Antibody edits against an actinomycete cupin type-2 domain protein

The target is a cupin type-2 domain-containing protein from Actinomycetes: MTETPRRVADSTDFARVPPASGSAWRLDSPARDLDANIIALTPGDTIDRHNGPALDVLIHVISGSGVLATDDEDIALSPGAIVWLPRRTPRAFTACEHGLSYLSVHQRKPGLSIGIAPPQ
The starting antibody, heavy chain then light chain, each numbered straight along its own sequence: VH: QVQLVQSGAEVKKPGASVKVSCKASGYTKRILSTNWVRQAPGQGLEWIGWIFRIVDDTKYNEKFKGRVTMTRDTSISTAYMELSRLRSDDTAVYYCATTRRYHPWLLLYWGQGTLVTVSS VL: DIQMTQSPSSLSASVGDRVTITCKASQNINNRLAWFQQKPGKAPKALIYSASSLLSGVPSRFSGSGSGTDFTLTISSLQPEDFATYYCQQARSNSITFGQGTKLEIK

Co-folded model of the target and the binder:
Amino acid sequence: MTETPRRVADSTDFARVPPASGSAWRLDSPARDLDANIIALTPGDTIDRHNGPALDVLIHVISGSGVLATDDEDIALSPGAIVWLPRRTPRAFTACEHGLSYLSVHQRKPGLSIGIAPPQ
Amino acid sequence: QVQLVQSGAEVKKPGASVKVSCKASGYTKRILSTNWVRQAPGQGLEWIGWIFRIVDDTKYNEKFKGRVTMTRDTSISTAYMELSRLRSDDTAVYYCATTRRYHPWLLLYWGQGTLVTVSS
Amino acid sequence: DIQMTQSPSSLSASVGDRVTITCKASQNINNRLAWFQQKPGKAPKALIYSASSLLSGVPSRFSGSGSGTDFTLTISSLQPEDFATYYCQQARSNSITFGQGTKLEIK
């Protein structure tokens, strides 16, 4: 029932893109008010254009490179980039030759879908 | 609405190099990558490689690795392909083709083509 | 790399005929397939993306179907201007590959 401070991940463990795209790590504390995932995309893989959730999202690029496409300007993704995605904005991801890994964090809203699943 | 205009036809001798340019106009900020494709007389389409617009990333077909270099100059919305150590079987029409956001590997817009003839 | 095998390599048909061209991928590409038309001396022109979605300005007699590895381009009523070579392209992998082409002759 009581949560204590603990280290939950080390981003350096995700410096190499895994052989499959998807959620490579998820914050799983049962009493959390944040959702966090580390998303991996293999080289050339994509997350198709979709509307974001009804929640603001913050992402931090861990490794690789890619392009975050929006209806406004496209955003180059490189290690260390921090990008704010306002709620409900359309977005798409394309991983470049070496793939892409990023941390995604947003407010947890129980009982509501968090949008589109990791890449197909 | 992207229009691609390529440099003019070239006649080269074996062992030389050729550099073909591809200037984009219209909604150039929606270009994700520029691809190069060639077509030998009476033959099909052969992909050579791509270069991204806003990230430093390229990929070359293994057949051309070591002989091809792709560059871009974003200030004039122009991409370049240089092919070195030319041989007679490099005679082809060379096309540039762009992808756009949301369809990252679809070659949506094509240039008019550049005939490169390699002969003694 | 993902190999794309297109068939037939050529075919002849009359105006008004229903024409079918197939494209087979060497591995699952989901619906990431595009169809192109190329007329002599011209660059290819995109017709269909995502296996079945028509690009703007493409006549409704063109349709695409399939998913996974097997895909079909259909022209429901062939017109004289449809004389061309047709190519498929997989758009799943960042190593771009095309089918070998299908030459459609109107006769």
């Amino acid at each position: 029932m009581t949560e204590t401070p603990r280290r939950v991940a080390d981003s350096t463990d995700f410096a190499r893109v895994p052989p499959a795209s998807g959620s490579a790590w998820r914050l799983d504390s049962p009493a959390r008010d944040l959702d966090a995932n580390i998303i991996a995309l293999t080289p050339g893989d994509t997350i198709d254009r979709h509307n974001g959730p009804a929640l603001d999202v913050l992402i931090h690029v861990i490794s690789g490179s890619g392009v975050l496409a929006t209806d406004d300007e496209d955003i180059a993704l490189s290690p260390g980039a921090i990008v704010w995605l306002p709620r409900r904005t359309p977005r798409a991801f394309t991983a470049c030759e070496h793939g892409l890994s990023y941390l995604s964090v947003h407010q947890r809203k129980p009982g509501l879908s968090i949008g589109i699943a990791p890449p197909q | 609405q992207v229009q691609l205009v390529q440099s003019g036809a070239e006649v080269k001798k074996p062992g030389a190099s050729v550099k073909v340019s591809c200037k984009a106009s219209g909604y150039t900020k929606r270009i994700l990558s520029t691809n190069w494709v060639r077509q030998a007389p009476g033959q099909g389409l052969e992909w050579i490689g791509w270069i991204f617009r806003i990230v430093d990333d390229t990929k070359y077909n293994e057949k051309f690795k070591g002989r091809v270099t792709m560059t871009r100059d974003t200030s004039i919305s122009t991409a370049y392909m240089e092919l070195s150590r030319l041989r007679s079987d490099d005679t082809a029409v060379y096309y540039c083709a762009t992808t756009r956001r949301y369809h990252p590997w679809l070659l949506l817009y094509w240039g008019q083509g550049t005939l490169v003839t390699v002969s003694s | 790399d993902i190999q794309m095998t297109q068939s037939p390599s050529s075919l002849s048909a009359s105006v008004g005929d229903r024409v079918t061209i197939t494209c087979k991928a060497s591995q699952n590409i989901n619906n990431r397939l595009a169809w192109f038309q190329q007329k002599p001396g011209k660059a290819p022109k995109a017709l269909i993306y995502s296996a079945s979605s028509l690009l703007s300005g493409v006549p409704s007699r063109f349709s695409g179907s399939g998913s996974g590895t097997d895909f079909t381009l259909t022209i429901s009523s062939l017109q004289p201007e449809d004389f061309a070579t047709y190519y498929c392209q997989q758009a799943r992998s960042n190593s771009i590959t095309f089918g070998q082409g299908t030459k459609l002759e109107i006769k």
The structures and the binding outcomes described here are all computed by structure prediction; none has been measured.

The first step edits two heavy-chain loops, with I54V in CDR-H2 and Y102F in CDR-H3. The pair is inferior by the score, so the starting design remains the current lead. I54 packs on the target's V67, D74, I75 and A76, while V54 keeps only V67 and A76. F102 still packs on target R49, A69 and A92 but loses the hydrogen bonds Y102 makes to D71 and to the backbone of T70 and D71. A shorter side chain and a missing hydroxyl may both contribute, and the pair cannot separate them.

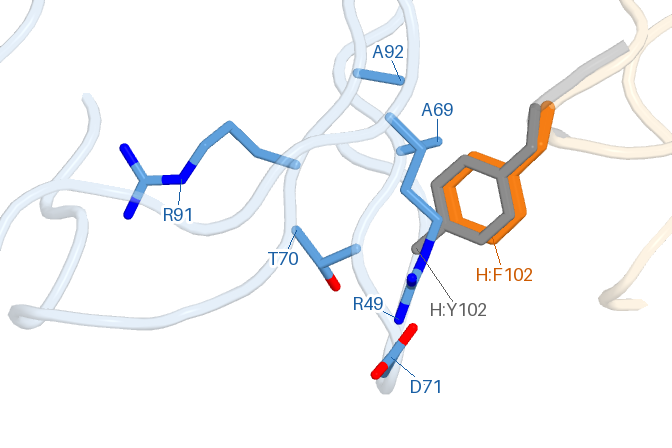
Heavy-chain Y102F, with the old side chain in gray, the new one in orange and target residues including R49, T70, D71 and A92 in blue. Each close-up shows one of several predicted models, with close polar atoms joined by dashes; the text counts only contacts that most of the models share.

Next comes heavy-chain K29G + W50P, in CDR-H1 and CDR-H2. Computed binding stays about level, and the current lead is kept. K29 forms a salt bridge with target E73, whereas G29 has only marginal contact with D74. P50 still packs on E97, as W50 does. Elsewhere, heavy-chain D57 gains hydrogen bonds to H98 and its backbone, which may offset the lost charge pair.

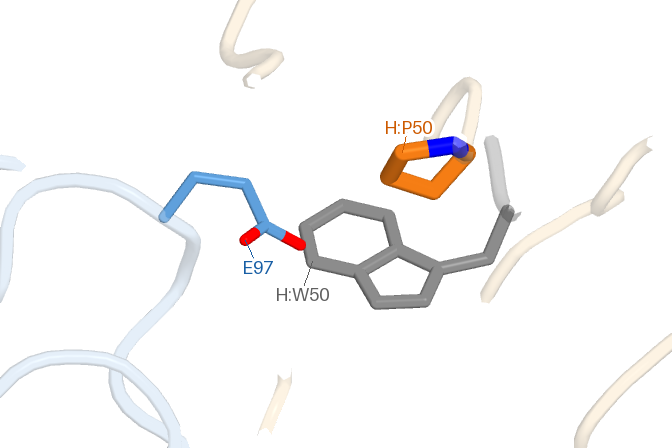
Heavy-chain W50P beside target E97.

Three heavy-chain edits follow: K29Y in CDR-H1 with R53L + T58S in CDR-H2. This set is predicted to bind far worse, and none of it is carried forward. The prediction settles on no reliable placement for the edited antibody, so there are no new contacts to read. In the current lead, K29 pairs with target E73, while R53 and T58 only graze D74 and E97. Y29 and L53 remove two positive charges facing acidic residues, a plausible but unisolated cause.

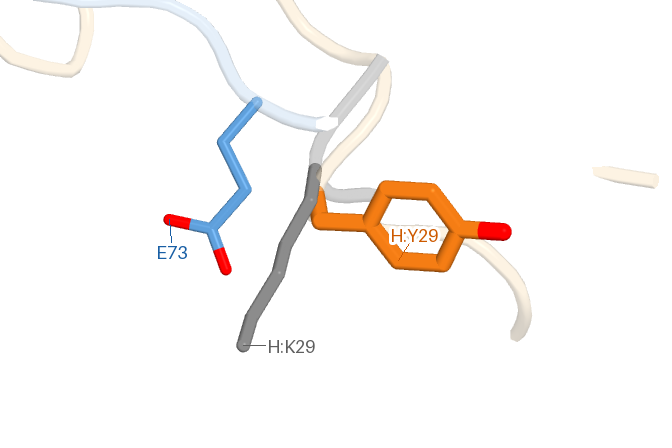
Heavy-chain K29Y near target E73.

The following step combines heavy-chain L32Q in CDR-H1, heavy-chain T58R in CDR-H2 and light-chain R32K in CDR-L1. It is superior by the score, and all three edits enter the current lead. Q32 still packs on target V67, as L32 did. Light-chain K32 keeps the salt bridge with D48 but not the hydrogen bond to Q120, and R58 finds no steady contact. Heavy-chain Y102 now also packs on T70, though R101 loses its salt bridge with D74. These mixed changes do not show which edit helps.

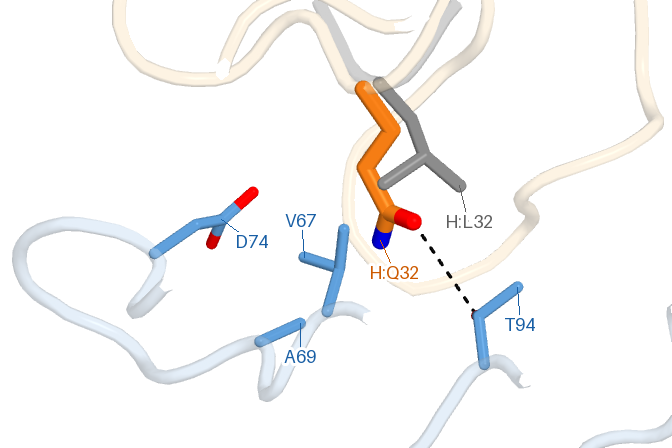
Heavy-chain L32Q, with target V67, A69, D74 and T94.

Heavy-chain K29L + Y102G is then joined by light-chain N30R in CDR-L1. Computed binding goes down sharply, and the current lead stands. Again no dependable pose emerges. At stake are the K29 salt bridge with target E73, the hydrogen bond from light-chain N30 to the backbone of Q120, and the broad contact of Y102 with R49, A69, T70, R91 and A92. Glycine has no side chain to replace the tyrosine ring, which probably matters, although three edits changed together.

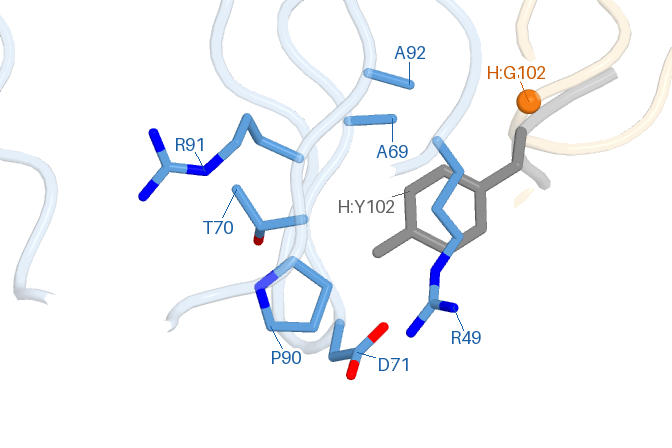
Heavy-chain Y102G, with target residues including R49, A69, D71 and A92.

A pair of tyrosines comes next: heavy-chain F52Y in CDR-H2 and light-chain N94Y in CDR-L3. The design is predicted to bind worse and is set aside. Yet Y52 still packs on target C96, and Y94 adds packing on P43 and E97 while keeping G44 and the hydrogen bond to E97. The contacts do not explain the drop.

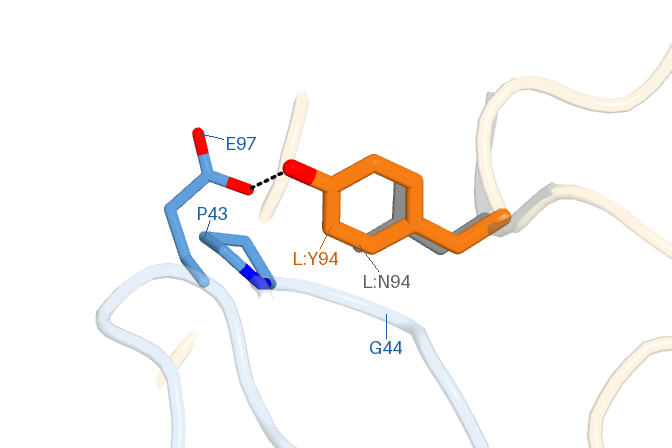
Light-chain N94Y, with target P43, G44 and E97.

In the next step the heavy chain takes F52Y + R101D + Y102G, spanning CDR-H2 and CDR-H3. By the score this is far inferior, and the current lead is unchanged. The model gives no trustworthy placement. R101 had packed on target D71 and hydrogen-bonded to its backbone; D101 would put a negative charge near D71, D72 and D74, where repulsion is likely. The simultaneous loss of the Y102 ring prevents a firm assignment.

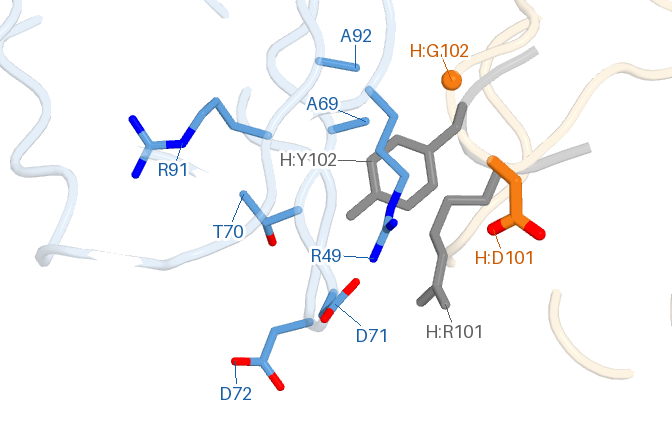
Heavy-chain R101D and Y102G, with target residues including R49, D71, D72 and D74's neighbor A69.

Two CDR-H3 edits, heavy-chain Y102L + P104E, now combine with light-chain N94T. Computed binding falls a long way, so nothing is kept. No clear bound arrangement is predicted. L102 is greasy but not aromatic and cannot hydrogen-bond through its side chain, while E104 puts a charge where P104 packs on target T94. Either could hurt, and N94T is not excluded.

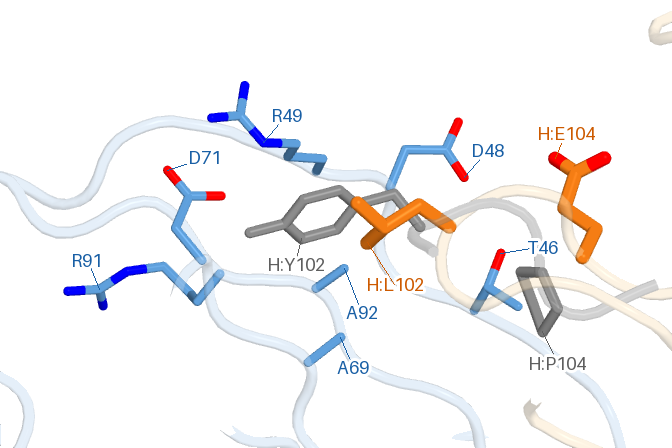
Heavy-chain Y102L and P104E, with target residues including T46, R49, D71 and A92.

Heavy-chain R53K + D57E + R101P follows, with two edits in CDR-H2 and one in CDR-H3. The result is roughly equal to the current lead, which stays in place. E57 retains D57's packing on target C96 and its hydrogen bond to the backbone of E97, and adds hydrogen bonds to S65 and H98. P101 loses R101's contacts with D71, but heavy-chain R30 now reaches E73, D74 and the backbone of T70. One positive charge near the acidic loop may be standing in for another.

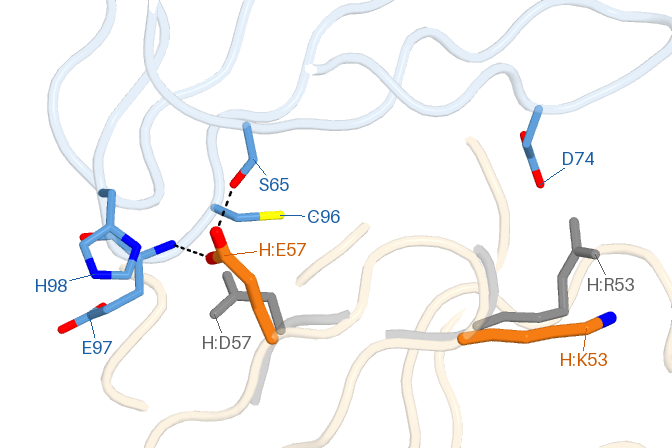
Heavy-chain D57E and R53K, with target S65, D74, C96, E97 and H98.

Then comes heavy-chain F52W + Y102G. This pair is predicted to bind much worse, and the current lead holds. The prediction offers no confident placement for either new residue. F52 had packed on target C96, and Y102 had covered R49 through A92. Losing the tyrosine ring is again a likely contributor, but the bulkier W52 changes at the same time.

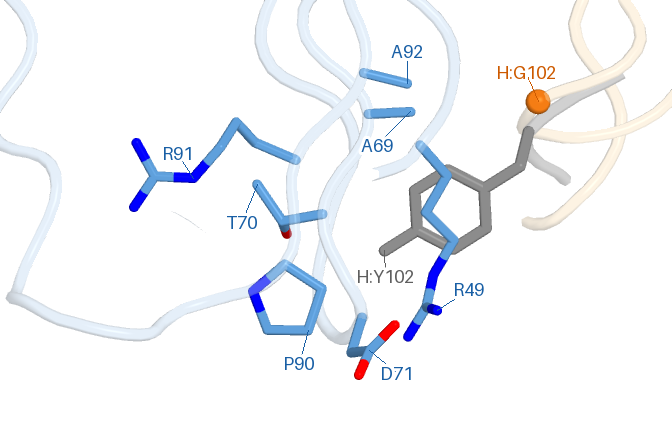
Heavy-chain Y102G, with target residues including R49, T70, D71 and R91.

Another heavy-chain set is F52M + K59R + Y102R. It is far inferior by the score and is not carried forward. M52 still packs on target C96, and R59 keeps both the packing and the salt bridge with E97. R102, however, loses all of Y102's listed contacts and brings its positive charge close to R49. That repulsion is the likeliest reason, though the edits were not separated.

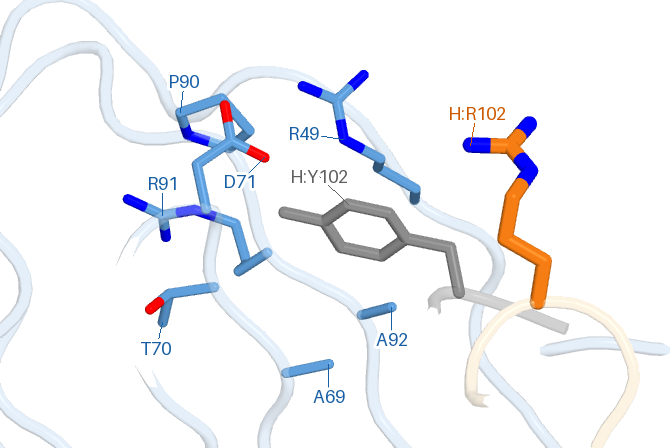
Heavy-chain Y102R, with target residues including R49, A69, D71 and R91.

Heavy-chain K59Y + R101G is tested with light-chain R92Y in CDR-L3. Computed binding is nearly unchanged, and the edits are dropped. Y59 packs on target E97 but loses its salt bridge, G101 only grazes the surface, and light-chain Y92 gives up the salt bridge with D45. Together these losses are tolerated by the model, and the contacts do not say why.

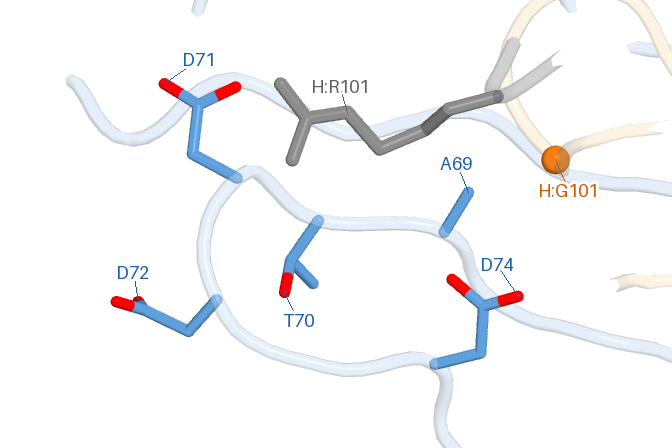
Heavy-chain R101G, with target A69, T70, D71, D72 and D74.

Heavy-chain Y102F returns, now with light-chain N94A. The score puts this pair about even with the current lead, which is retained. F102 still packs on target R49, A69, T70 and A92, but loses the hydrogen bonds to D71 and to the backbone of T70 and D71. A94 has little contact with G44 and no hydrogen bond to E97. The aromatic ring may therefore matter more than the hydroxyl.

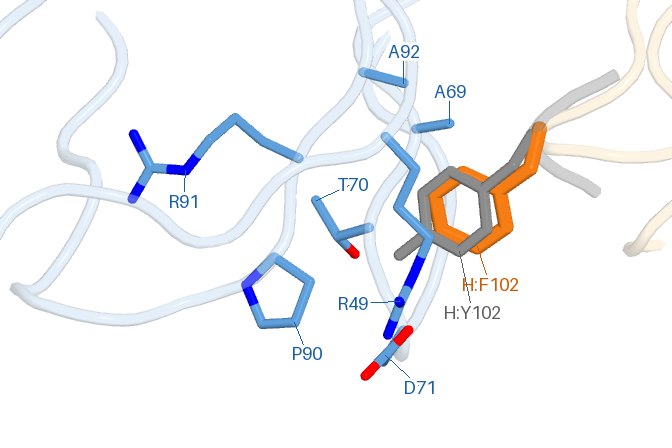
Heavy-chain Y102F, with target residues including R49, A69, T70 and D71.

The next step joins heavy-chain D56P in CDR-H2 to light-chain N94D. Predicted binding improves, and both edits join the current lead. Position 56 has no steady target contact before or after. D94 keeps packing on target G44 but loses the hydrogen bond to E97. Heavy-chain Q32 gains a hydrogen bond to D74 and D57 gains one to S65, while K59 loses its contacts with E97. With gains and losses mixed, the contacts do not explain the improvement.

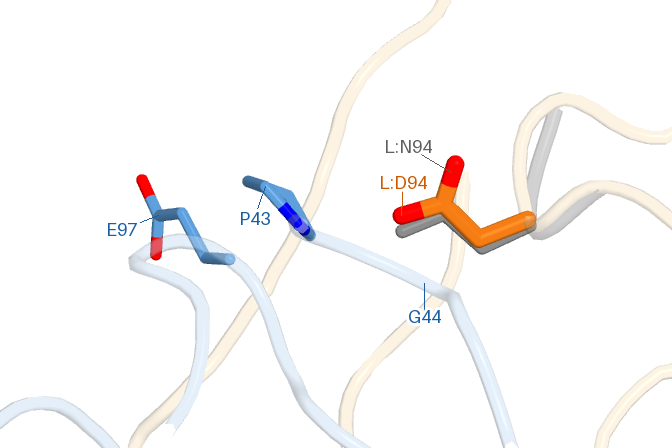
Light-chain N94D, with target P43, G44 and E97.

Heavy-chain W50L + R58K then changes two CDR-H2 positions. The pair is superior by the score, and both edits are adopted. W50 had only slight contact with target E97, and L50 has no steady contact; K58 grazes E97 just as R58 did, with the same positive charge. Several contacts elsewhere disappear, including the hydrogen bond from Q32 to D74, so the contact list does not account for the gain.

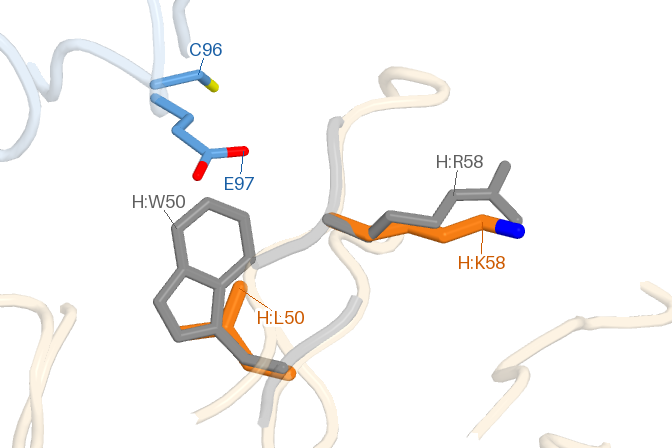
Heavy-chain W50L and R58K, with target C96 and E97.

This last lead is the best design overall, with computed binding far above the start. It carries heavy-chain L32Q, W50L, D56P and T58K, and light-chain R32K and N94D: VH: QVQLVQSGAEVKKPGASVKVSCKASGYTKRIQSTNWVRQAPGQGLEWIGLIFRIVPDKKYNEKFKGRVTMTRDTSISTAYMELSRLRSDDTAVYYCATTRRYHPWLLLYWGQGTLVTVSS VL: DIQMTQSPSSLSASVGDRVTITCKASQNINNKLAWFQQKPGKAPKALIYSASSLLSGVPSRFSGSGSGTDFTLTISSLQPEDFATYYCQQARSDSITFGQGTKLEIK

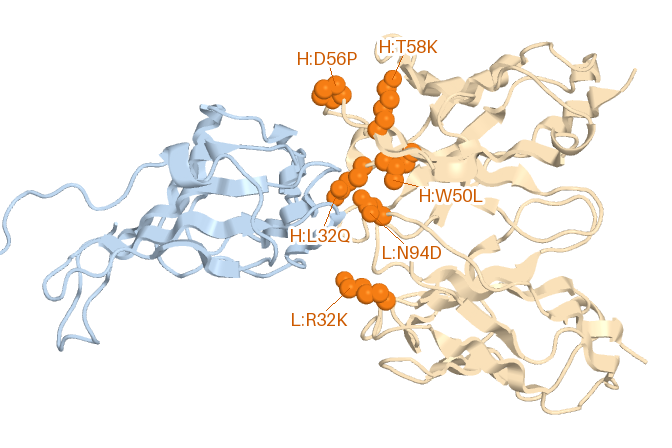
The whole final complex, target in pale blue and antibody in pale orange, with side chains that differ from the start as orange spheres.

What does this target want from a binder? The predictions favor an aromatic side chain at heavy-chain 102, set against target R49, A69, T70 and A92. Tyrosine is the safest choice; phenylalanine gave one worse and one level result, while every set with glycine, leucine or arginine there fell far behind, always alongside other edits. Around it, the predictions favor positive charge facing the target's acidic patches: heavy-chain K29 toward E73, R53 and R101 toward D74, and light-chain K32 toward D48 and R92 toward D45. Not every one is essential, since some sets losing K29, R101 or R92 held level, but an acid at 101 looks risky. Heavy-chain F52, I54, P104 and W105 supply packing; no set changing F52 or I54 improved, and a charge at 104 is best avoided. D57 suits hydrogen bonding near S65 and E97, and glutamate there held level. Heavy-chain 32, 50, 56 and 58 and light-chain 94 appear more open to change, though their helpful edits came in groups, so the credit remains shared.